The target is bacterial Peptidase E.

Target sequence: MNALFSLFALFSFHEFYVSTSYMEYNNKRQSIEVQKKIFFDDFEIALRKYTGNEYFDIVNSNQDTINLYIDEYLSNNFSLSVNNKSTKLNYLGHEYKNGVIHCFFEFLKIKKISSLEIRDLCLISNFEEQENLIYFEKDNKLSTLKINVSELSAKIEF

Starting binder sequence: SLDELNAGDAEIVRGLIARARELGIDTEEFEFDEDDDSDLEPFDLESMSDDEIMALKIIRLPRIRIELLREINAAQ

Predicted starting complex, target first:
């Protein structure tokens, strides 16, 4: 058995624990619109643990089942407070392309934003090295935030 | 690397447009040119990282994706 080969594989896994969230305030629709990108294999591990369905296949399962699992997971692990009040996540769907799950969701009925707090627990209980990067655009200004095990939420004042 | 996460965004929009057409949705308003950066003019791009510039490009595409998904979800 070549122990050096096994060590190589371990180091490769550590370099891929990242997700990204691309967020925009749409003033016309009074919504914060989100696309979240998660590596499919990382998300599959998280959803198997979350649902207890150890055979769940995030790529090839029934699409209604995949959407149900993603909706429930995101609704409980991604939260937004606007002006110190919680908002409800409205899940819209997902797409799979090139090893990445793209999740689309929104937060509705947001008339103005004085403060925004984002809490993103996604995959953090599964991977110690998980980094959740957030890009939020409002009024042609981009905010960049990083969430990880050391800091589970980030706040923006306007 | 964020390059692995950021591959395929335009292809997802094109796939959503194709699916909408199969459902009989008018897709003319969703056509886009991925090389058109005119939406970025208000931003001070010289002060931004490459990852931040890419994030702006991705954010500007989600309007199309969100509207397409709303239309598709309503039609199914």
């Amino acid at each position: 058995m070549n122990a050096l080969f096994s060590l190589f594989a371990l180091f490769s896994f550590h370099e891929f624990y990242v997700s990204t969230s691309y967020m925009e305030y749409n003033n016309k629709r009074q919504s914060i619109e989100v696309q979240k990108k998660i590596f499919f294999d990382d998300f599959e591990i998280a959803l198997r643990k979350y649902t207890g369905n150890e055979y769940f296949d995030i790529v090839n399962s029934n699409q209604d089942t995949i959407n149900l699992y993603i909706d429930e997971y995101l609704s409980n692990n991604f939260s937004l407070s606007v002006n110190n009040k919680s908002t409800k996540l409205n899940y819209l769907g997902h797409e799979y392309k090139n090893g990445v799950i793209h999740c689309f969701f929104e937060f509705l009925k947001i008339k103005k934003i004085s403060s925004l707090e984002i809490r993103d627990l996604c995959l953090i209980s599964n991977f110690e090295e998980q980094e959740n990067l957030i890009y939020f655009e409002k009024d042609n200004k981009l905010s960049t935030l990083k969430i990880n095990v050391s800091e589970l939420s980030a706040k923006i004042e306007f | 690397s964020l390059d692995e996460l950021n591959a395929g965004d335009a292809e997802i929009v094109r796939g959503l447009i194709a699916r909408a057409r199969e459902l009989g949705i008018d897709t003319e308003e969703f056509e886009f040119d991925e090389d058109d950066d005119s939406d970025l003019e208000p931003f001070d791009l010289e002060s931004m990282s490459d990852d931040e510039i890419m994030a702006l490009k991705i954010i500007r595409l989600p309007r199309i994706r969100i509207e397409l998904l709303r239309e598709i979800n309503a039609a199914q």

Every statement about binding here is inferred from computed structures, and nothing has been measured.

## Mutant 1

The pair p.Arg19Pro and p.Leu56Val is predicted to hurt binding. In helix 1 of the binder, Arg19 forms a salt bridge with target Glu95, which proline cannot make, and proline may also strain the helix. In helix 3, Val56 still meets target Leu142, but binder Met48 loses that residue and binder Leu16 leaves target Glu95. The lost bridge is a plausible cause, though neither replacement is tested alone.

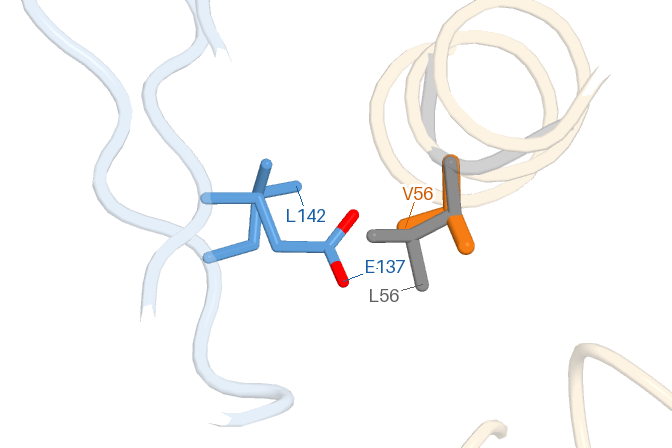
Binder p.Leu56Val near target Glu137 and Leu142, with the old side chain gray, the new one orange and target residues blue. In every panel, a dashed line is a polar contact in that particular model; some don't hold up in repeat predictions, and the text doesn't count them.

## Mutant 2

For p.Glu52Tyr, the predicted verdict is much worse. Binder Glu52, in helix 3, rests against target Leu142 and hydrogen bonds to target Thr144. With tyrosine there, the binder can no longer be placed reliably on the target. A rigid, uncharged ring probably cannot reproduce the fit of the flexible carboxylate side chain.

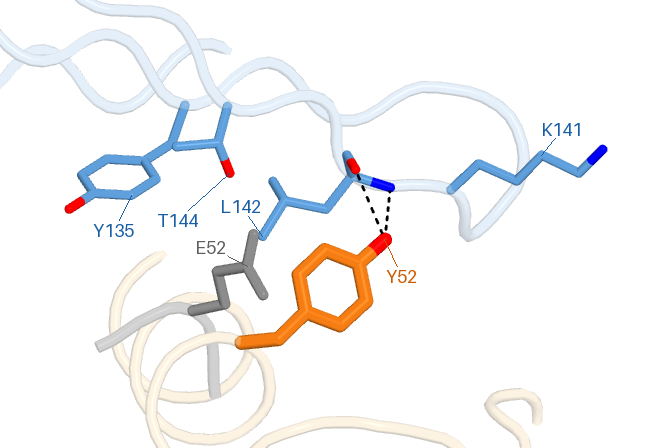
Binder p.Glu52Tyr with target Tyr135, Lys141, Leu142 and Thr144.

## Mutant 3

Together, p.Asp9Glu and p.Leu56Ile produce weaker predicted binding. Binder Glu9, in helix 1, preserves the aspartate's hydrogen bond to target Gln35 and salt bridge to target Lys37. Binder Ile56 keeps target Leu142 and adds target Glu137, while binder Met48 again loses Leu142. That loss accompanies both valine and isoleucine at 56, so branching close to the backbone may disturb local packing, although the glutamate could also be responsible.

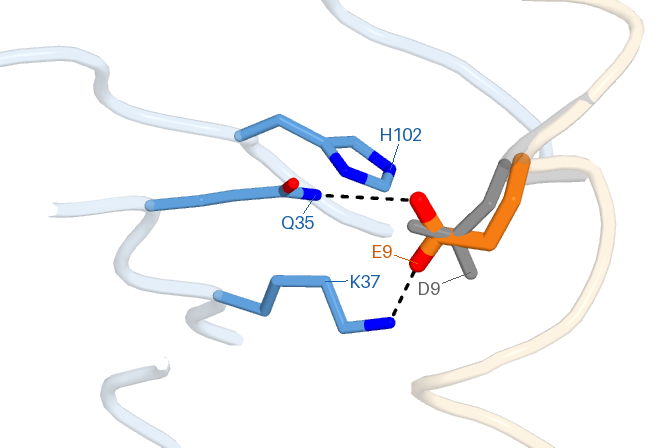
Binder p.Asp9Glu with target Gln35, Lys37 and His102.

## Mutant 4

The replacement p.Ile59Leu leaves predicted affinity about where it is. From helix 3, binder Ile59 touches target Tyr22, Glu24, Tyr135 and Glu137, whereas leucine retains only Tyr22. Elsewhere, binder Leu2 picks up target Val18. A hydrophobic contact with the Tyr22 ring may be what matters most at 59. The parent sequence, meaning the best design so far, is still the starting one.

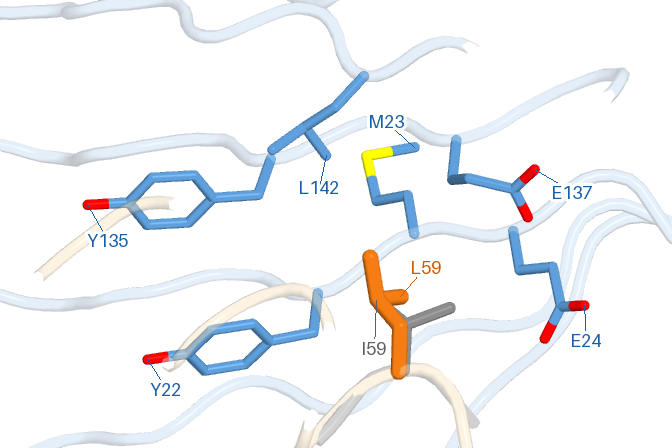
Binder p.Ile59Leu with target Tyr22, Glu24, Tyr135 and Glu137.

## Mutant 5

The mutant carrying p.Glu4Asp and p.Ile58Phe is expected to bind less avidly than the parent sequence. Binder Asp4, in the N-terminal loop, still lies against target Phe39, and Phe58 in helix 3 still meets target Tyr22, so the larger ring finds no new partner. Only binder Leu16's contact with target Glu95 disappears, and the contacts do not clearly explain the decline.

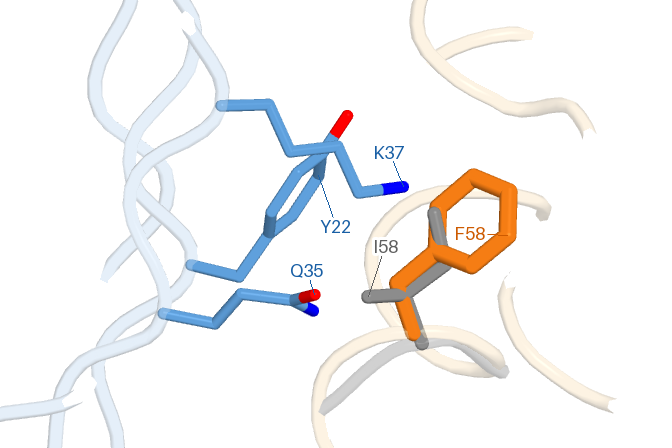
Binder p.Ile58Phe with target Tyr22, Gln35 and Lys37.

## Mutant 6

In the prediction, p.Pro62Leu helps binding. Binder Pro62, within helix 3, only grazes target Gln35, while leucine settles against Val34, Gln35 and Phe104 on the target's strands. It probably fills an underused space with nonpolar surface, and restoring a backbone amide hydrogen should also steady the helix.

Binder Arg63 gains a salt bridge to target Glu137 and binder Leu2 reaches target Val18, while binder Asn6 loses its hydrogen bonds to target Tyr22 and Lys37 and binder Leu16 leaves target Glu95. This mutant becomes the parent sequence.

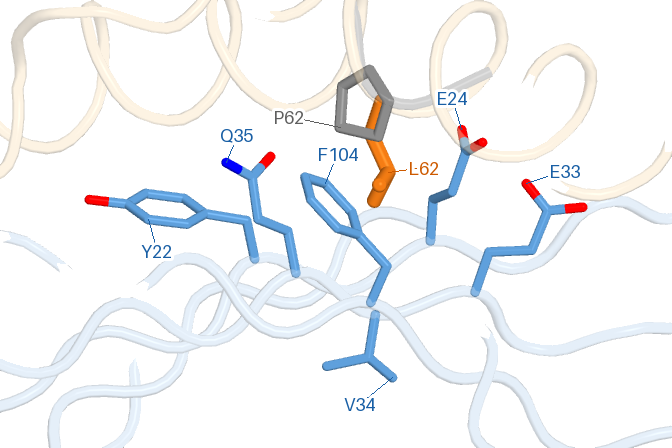
Binder p.Pro62Leu with target Glu33, Val34, Gln35 and Phe104.

## Mutant 7

With p.Leu5Phe and p.Asn73Pro, the modelled outcome is far worse, and no dependable binding arrangement emerges. In the parent sequence, loop residue Leu5 nestles among target Thr20, Lys37, Phe39 and Val100, with a backbone hydrogen bond to Lys37. Binder Asn73, late in helix 3, hydrogen bonds to the backbone of target Leu92. Phenylalanine may overfill the first site and proline may distort the helix end, but their effects cannot be separated.

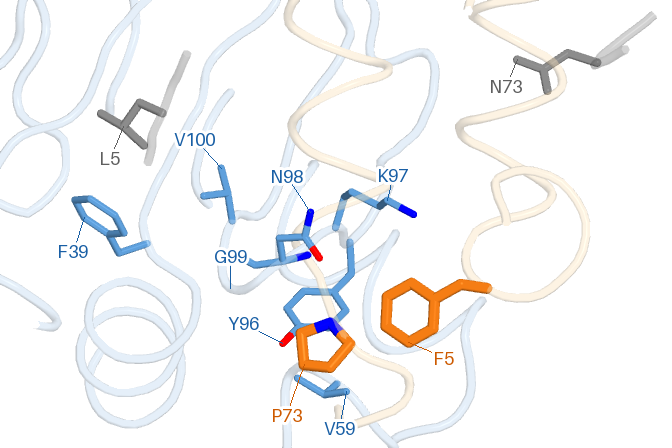
Binder p.Leu5Phe and p.Asn73Pro laid onto the parent pose, with target residues including Phe39, Lys97 and Val100.

## Mutant 8

Combining p.Gly15Arg and p.Arg65Ala produces tighter predicted binding. Binder Gly15, in helix 1, has no lasting target contact. Arginine there forms a salt bridge with target Glu95 and a hydrogen bond to the backbone of target Tyr96, despite the nearby positive charge of target Lys97.

In helix 3, Ala65 gives up the arginine's hydrogen bond to target Gln35 but stays against target Phe104. Binder Ile12 now reaches Phe104 too, and binder Leu69 meets target Leu92, though binder Leu2 leaves target Val18. The gain could come from the new polar contacts, closer packing around a smaller residue, or both. Both replacements join Leu62 in the parent sequence.

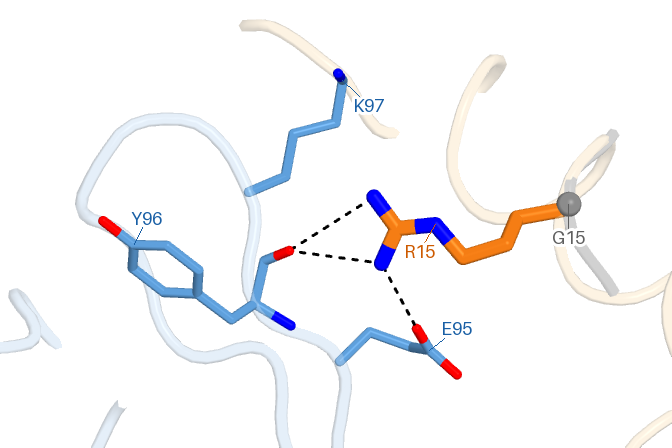
Binder p.Gly15Arg with target Glu95, Tyr96 and Lys97.

## Mutant 9

The combination of p.Glu11Trp and p.Glu52Tyr sharply weakens predicted affinity, leaving the binder's position uncertain. In the parent sequence, Glu11 of helix 1 lies against target Lys97, and Glu52 engages target Leu142 and Thr144. Tyrosine at 52 does comparable damage by itself in mutant 2, so little can be concluded about the tryptophan.

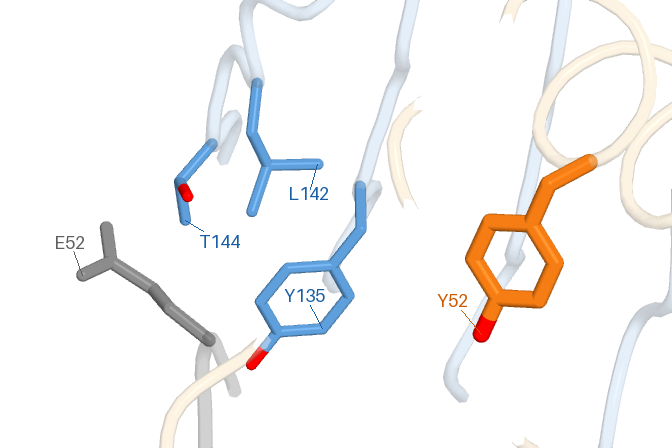
Binder p.Glu52Tyr laid onto the parent pose, with target Tyr135, Leu142 and Thr144.

## Mutant 10

On the updated background, the p.Ile59Leu mutant should bind about as avidly as the parent sequence, according to the prediction. Binder Leu59 keeps target Tyr22 and Glu24 and trades target Glu137 for Met23. As in mutant 4, the Tyr22 contact survives while the others shift, which suggests that either aliphatic shape suffices. Isoleucine stays.

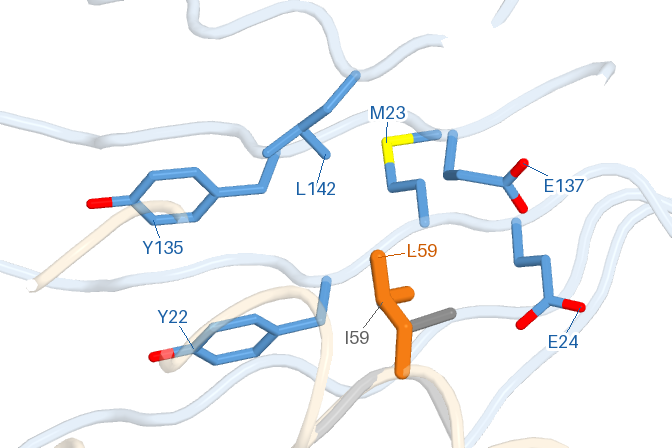
Binder p.Ile59Leu with target Tyr22, Met23, Glu24 and Glu137.

## Mutant 11

As modelled, p.Asp9Thr neither helps nor hurts binding. Binder Thr9 hydrogen bonds to target Gln35 and Lys37, so a neutral contact replaces the salt bridge. Binder Ala7 adds a backbone hydrogen bond to Lys37 and binder Leu5 reaches target Val18, while binder Ile12 loses target Lys97. A negative charge at 9 therefore seems dispensable. The parent sequence keeps aspartate.

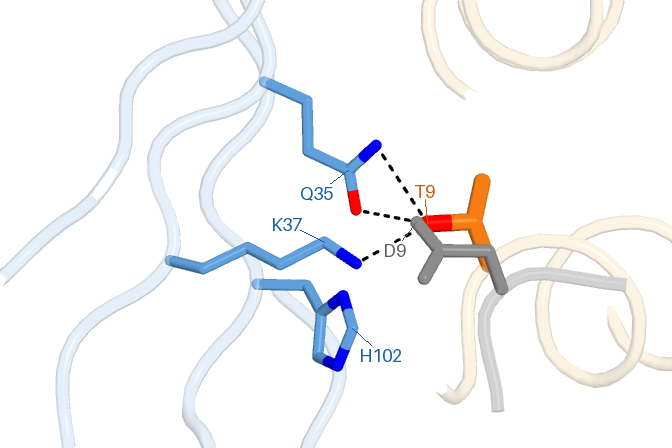
Binder p.Asp9Thr with target Gln35, Lys37 and His102.

## Mutant 12

In a word, the prediction for p.Asn73Ser is neutral. The shorter serine loses the hydrogen bond from binder Asn73 to the backbone of target Leu92 and finds no stable substitute. That bond apparently contributes little, so its loss alone is unlikely to explain mutant 7. Asparagine is retained.

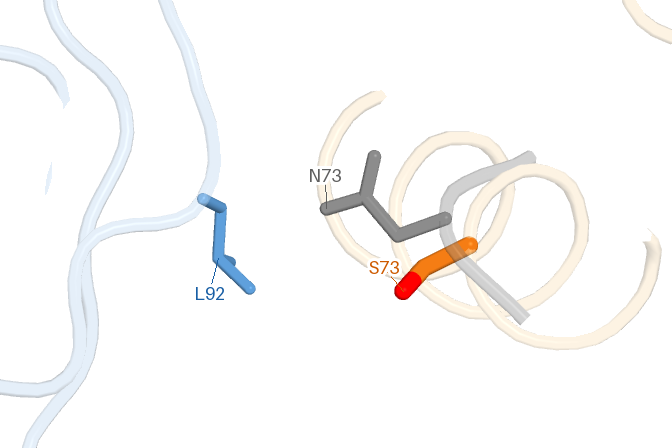
Binder p.Asn73Ser with target Leu92.

## Mutant 13

What p.Asp9His and p.Asp51Ile produce is weaker computed binding. Binder His9 only brushes target Lys37 and loses the bond to target Gln35, whereas glutamate and threonine keep polar links to both. In helix 3, Ile51 sits more firmly against target Tyr135 than aspartate does.

Several packing contacts appear elsewhere, but binder Glu52 loses its hydrogen bond to target Thr144 and binder Arg63 its salt bridge to target Glu137. The polar losses seem to outweigh the added packing, and either replacement could be the cause.

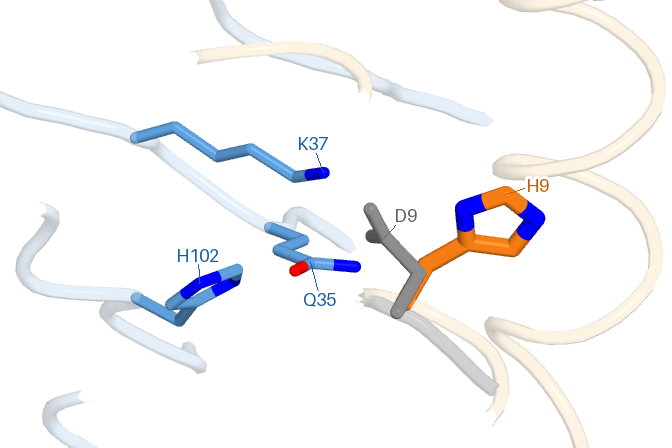
Binder p.Asp9His with target Gln35, Lys37 and His102.

## Mutant 14

Predicted affinity is essentially unchanged by p.Phe43Trp. From the loop before helix 3, binder Phe43 covers target Glu137, Asn140 and Lys141. Tryptophan keeps these and extends to target Leu142, but binder Pro42 loses Asn140. The site appears to accept a larger ring without rewarding it, and phenylalanine stays.

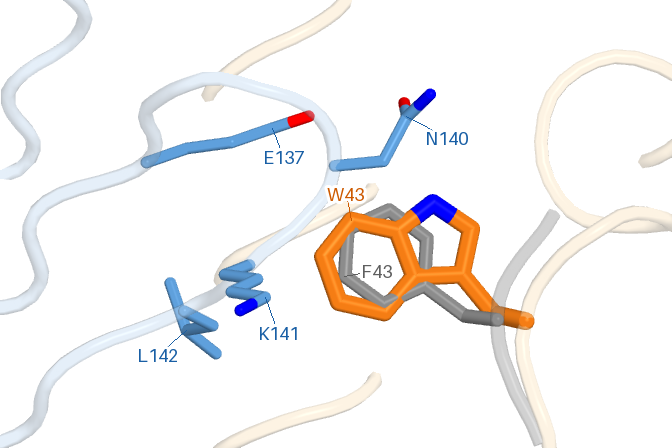
Binder p.Phe43Trp with target Glu137, Asn140, Lys141 and Leu142.

## Mutant 15

The p.Glu52Leu and p.Ala55Val mutant is expected to bind far less avidly than the parent sequence, and its placement is unreliable. Leucine cannot make binder Glu52's hydrogen bond to target Thr144. Valine adds bulk where binder Ala55, about a helical turn away, fits against target Tyr22 and Tyr135. Either could be responsible, although the outcome fits the poor showing of tyrosine at 52.

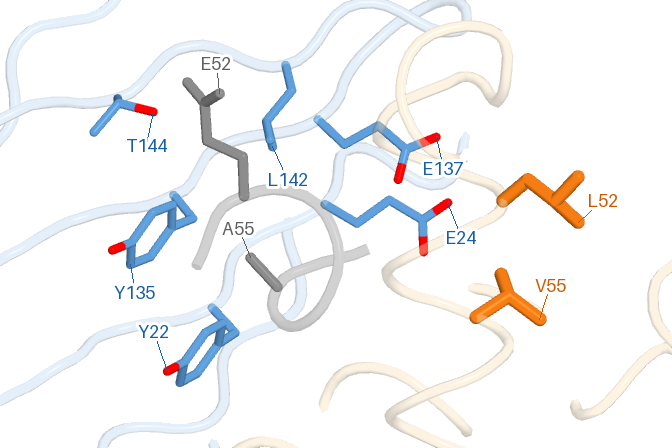
Binder p.Ala55Val and p.Glu52Leu laid onto the parent pose, with target Tyr22, Tyr135, Leu142 and Thr144.

## Mutant 16

Introducing p.Phe43Met and p.Leu62Pro is predicted to hurt binding badly. Binder Met43 keeps target Asn140 and Lys141 but loses Glu137. Binder Pro62 keeps target Gln35 and surrenders Glu33, Val34 and Phe104, while binder Ile58 loses target Lys37.

New links from binder Asp9 to target His102 and from binder Arg70 to target Glu33 evidently fail to compensate, and binder Glu67 moves near the like charge of that same glutamate.

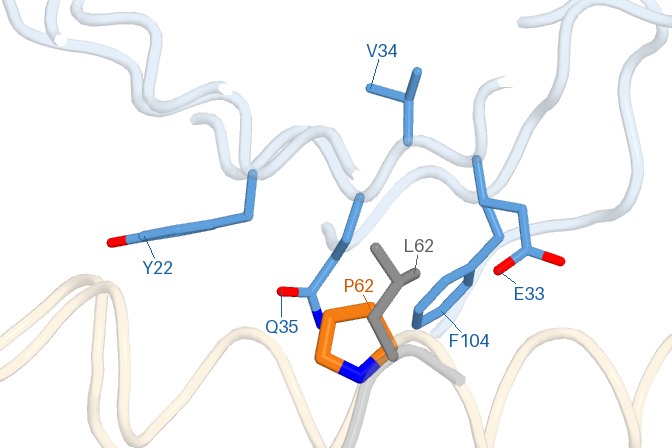
Binder p.Leu62Pro with target Glu33, Val34, Gln35 and Phe104.

## Mutant 17

On its own, p.Leu62Pro comes out worse in the prediction. Proline again touches only target Gln35, and binder Ile12, Ile58 and Ile59 lose target Phe104, Lys37 and Glu24 respectively, with little gained elsewhere. This reversal supports the value of leucine at 62. The decline is smaller than in mutant 16, which suggests that methionine at 43 carries an additional cost there.

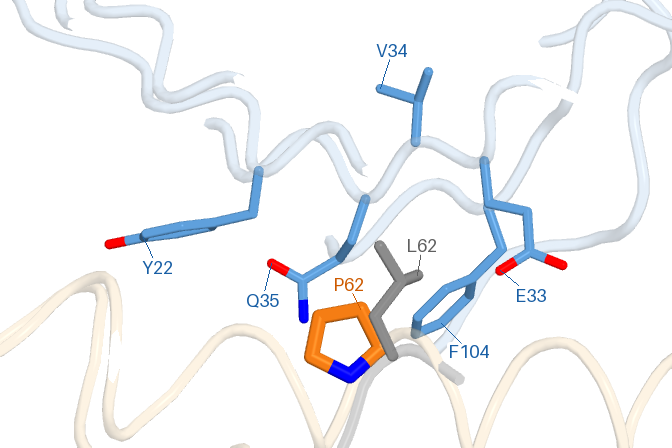
Binder p.Leu62Pro with target Tyr22, Val34, Gln35 and Phe104.

## Mutant 18

The replacement p.Leu16Tyr produces largely unaltered predicted binding. Binder Leu16, in helix 1, has only a glancing contact with target Glu95. Tyrosine hydrogen bonds to that residue and lies against both it and target Phe104, while binder Ile12 loses target Lys97. The new bond may add little because binder Arg15 and Arg19 already engage Glu95. Leucine stays.

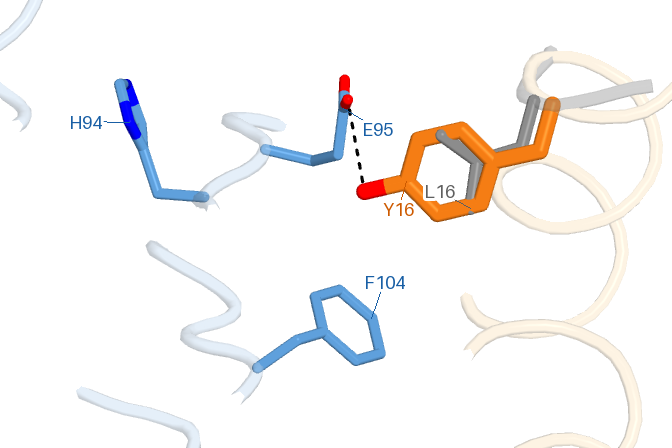
Binder p.Leu16Tyr with target His94, Glu95 and Phe104.

## Mutant 19

The replacement p.Arg70Asp greatly weakens predicted affinity, and no trustworthy complex is found. Binder Arg70, in helix 3, forms a salt bridge with target Glu106 while sitting near target Arg29. Aspartate might seem to suit Arg29, but it removes the bridge and brings a short, negative side chain toward Glu106. The target's acidic residue probably matters more here than its basic one.

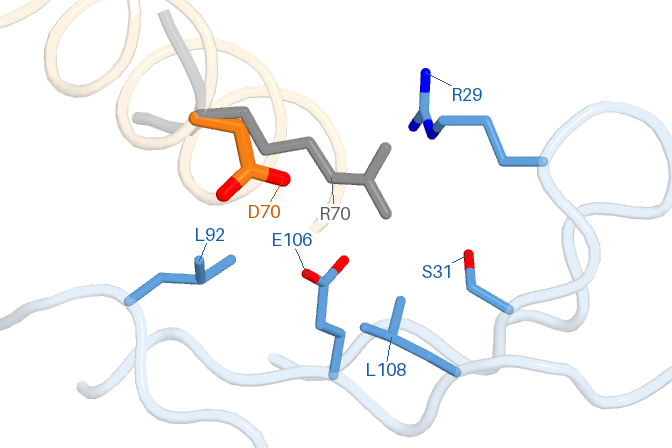
Binder p.Arg70Asp laid onto the parent pose, with target Arg29, Ser31, Leu92 and Glu106.

## The resulting design

The best design is mutant 8, which carries p.Gly15Arg, p.Pro62Leu and p.Arg65Ala. It is predicted to bind far better than the starting binder, with a confidently modelled interface.

Final binder sequence: SLDELNAGDAEIVRRLIARARELGIDTEEFEFDEDDDSDLEPFDLESMSDDEIMALKIIRLLRIAIELLREINAAQ

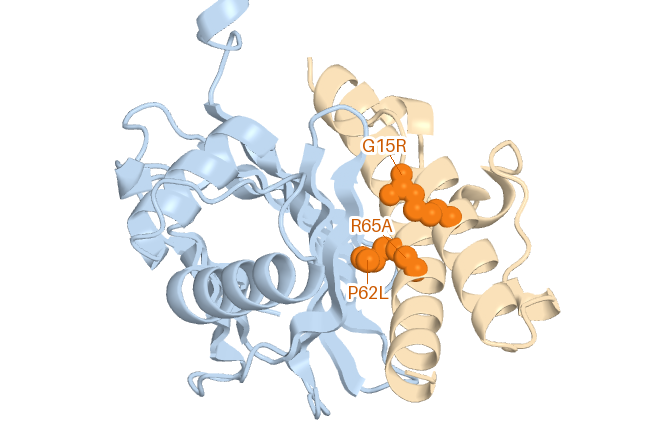
The final complex, with the target pale blue, the binder pale orange and side chains that differ from the start as orange spheres.

## What the target wants

The predictions favor nonpolar packing along the target's strands. Leucine at binder position 62, against target Val34, Gln35 and Phe104, is the best-supported gain, and binder Ile12, Ala65, Ile66 and Leu69 also meet Phe104. Binder position 59 accepts isoleucine or leucine against target Tyr22, and position 43 accepts phenylalanine or tryptophan beside target Asn140 and Lys141.

Among polar positions, the predictions most clearly favor keeping binder Glu52 at target Thr144 and binder Arg70 at target Glu106. Arginines at binder positions 15 and 19 complement target Glu95, though neither is tested alone, and the benefit of Arg15 is inseparable from that of Ala65. Binder position 9 does equally well with aspartate or threonine facing target Gln35 and Lys37, while positions 16 and 73 show some latitude.

The predictions argue against proline at binder position 62, tyrosine at 52 and aspartate at 70. Evidence from paired replacements also advises caution with other helix prolines, histidine at 9, methionine at 43, leucine at 52, valine or isoleucine at 56, and extra bulk at 5, 55 or 58.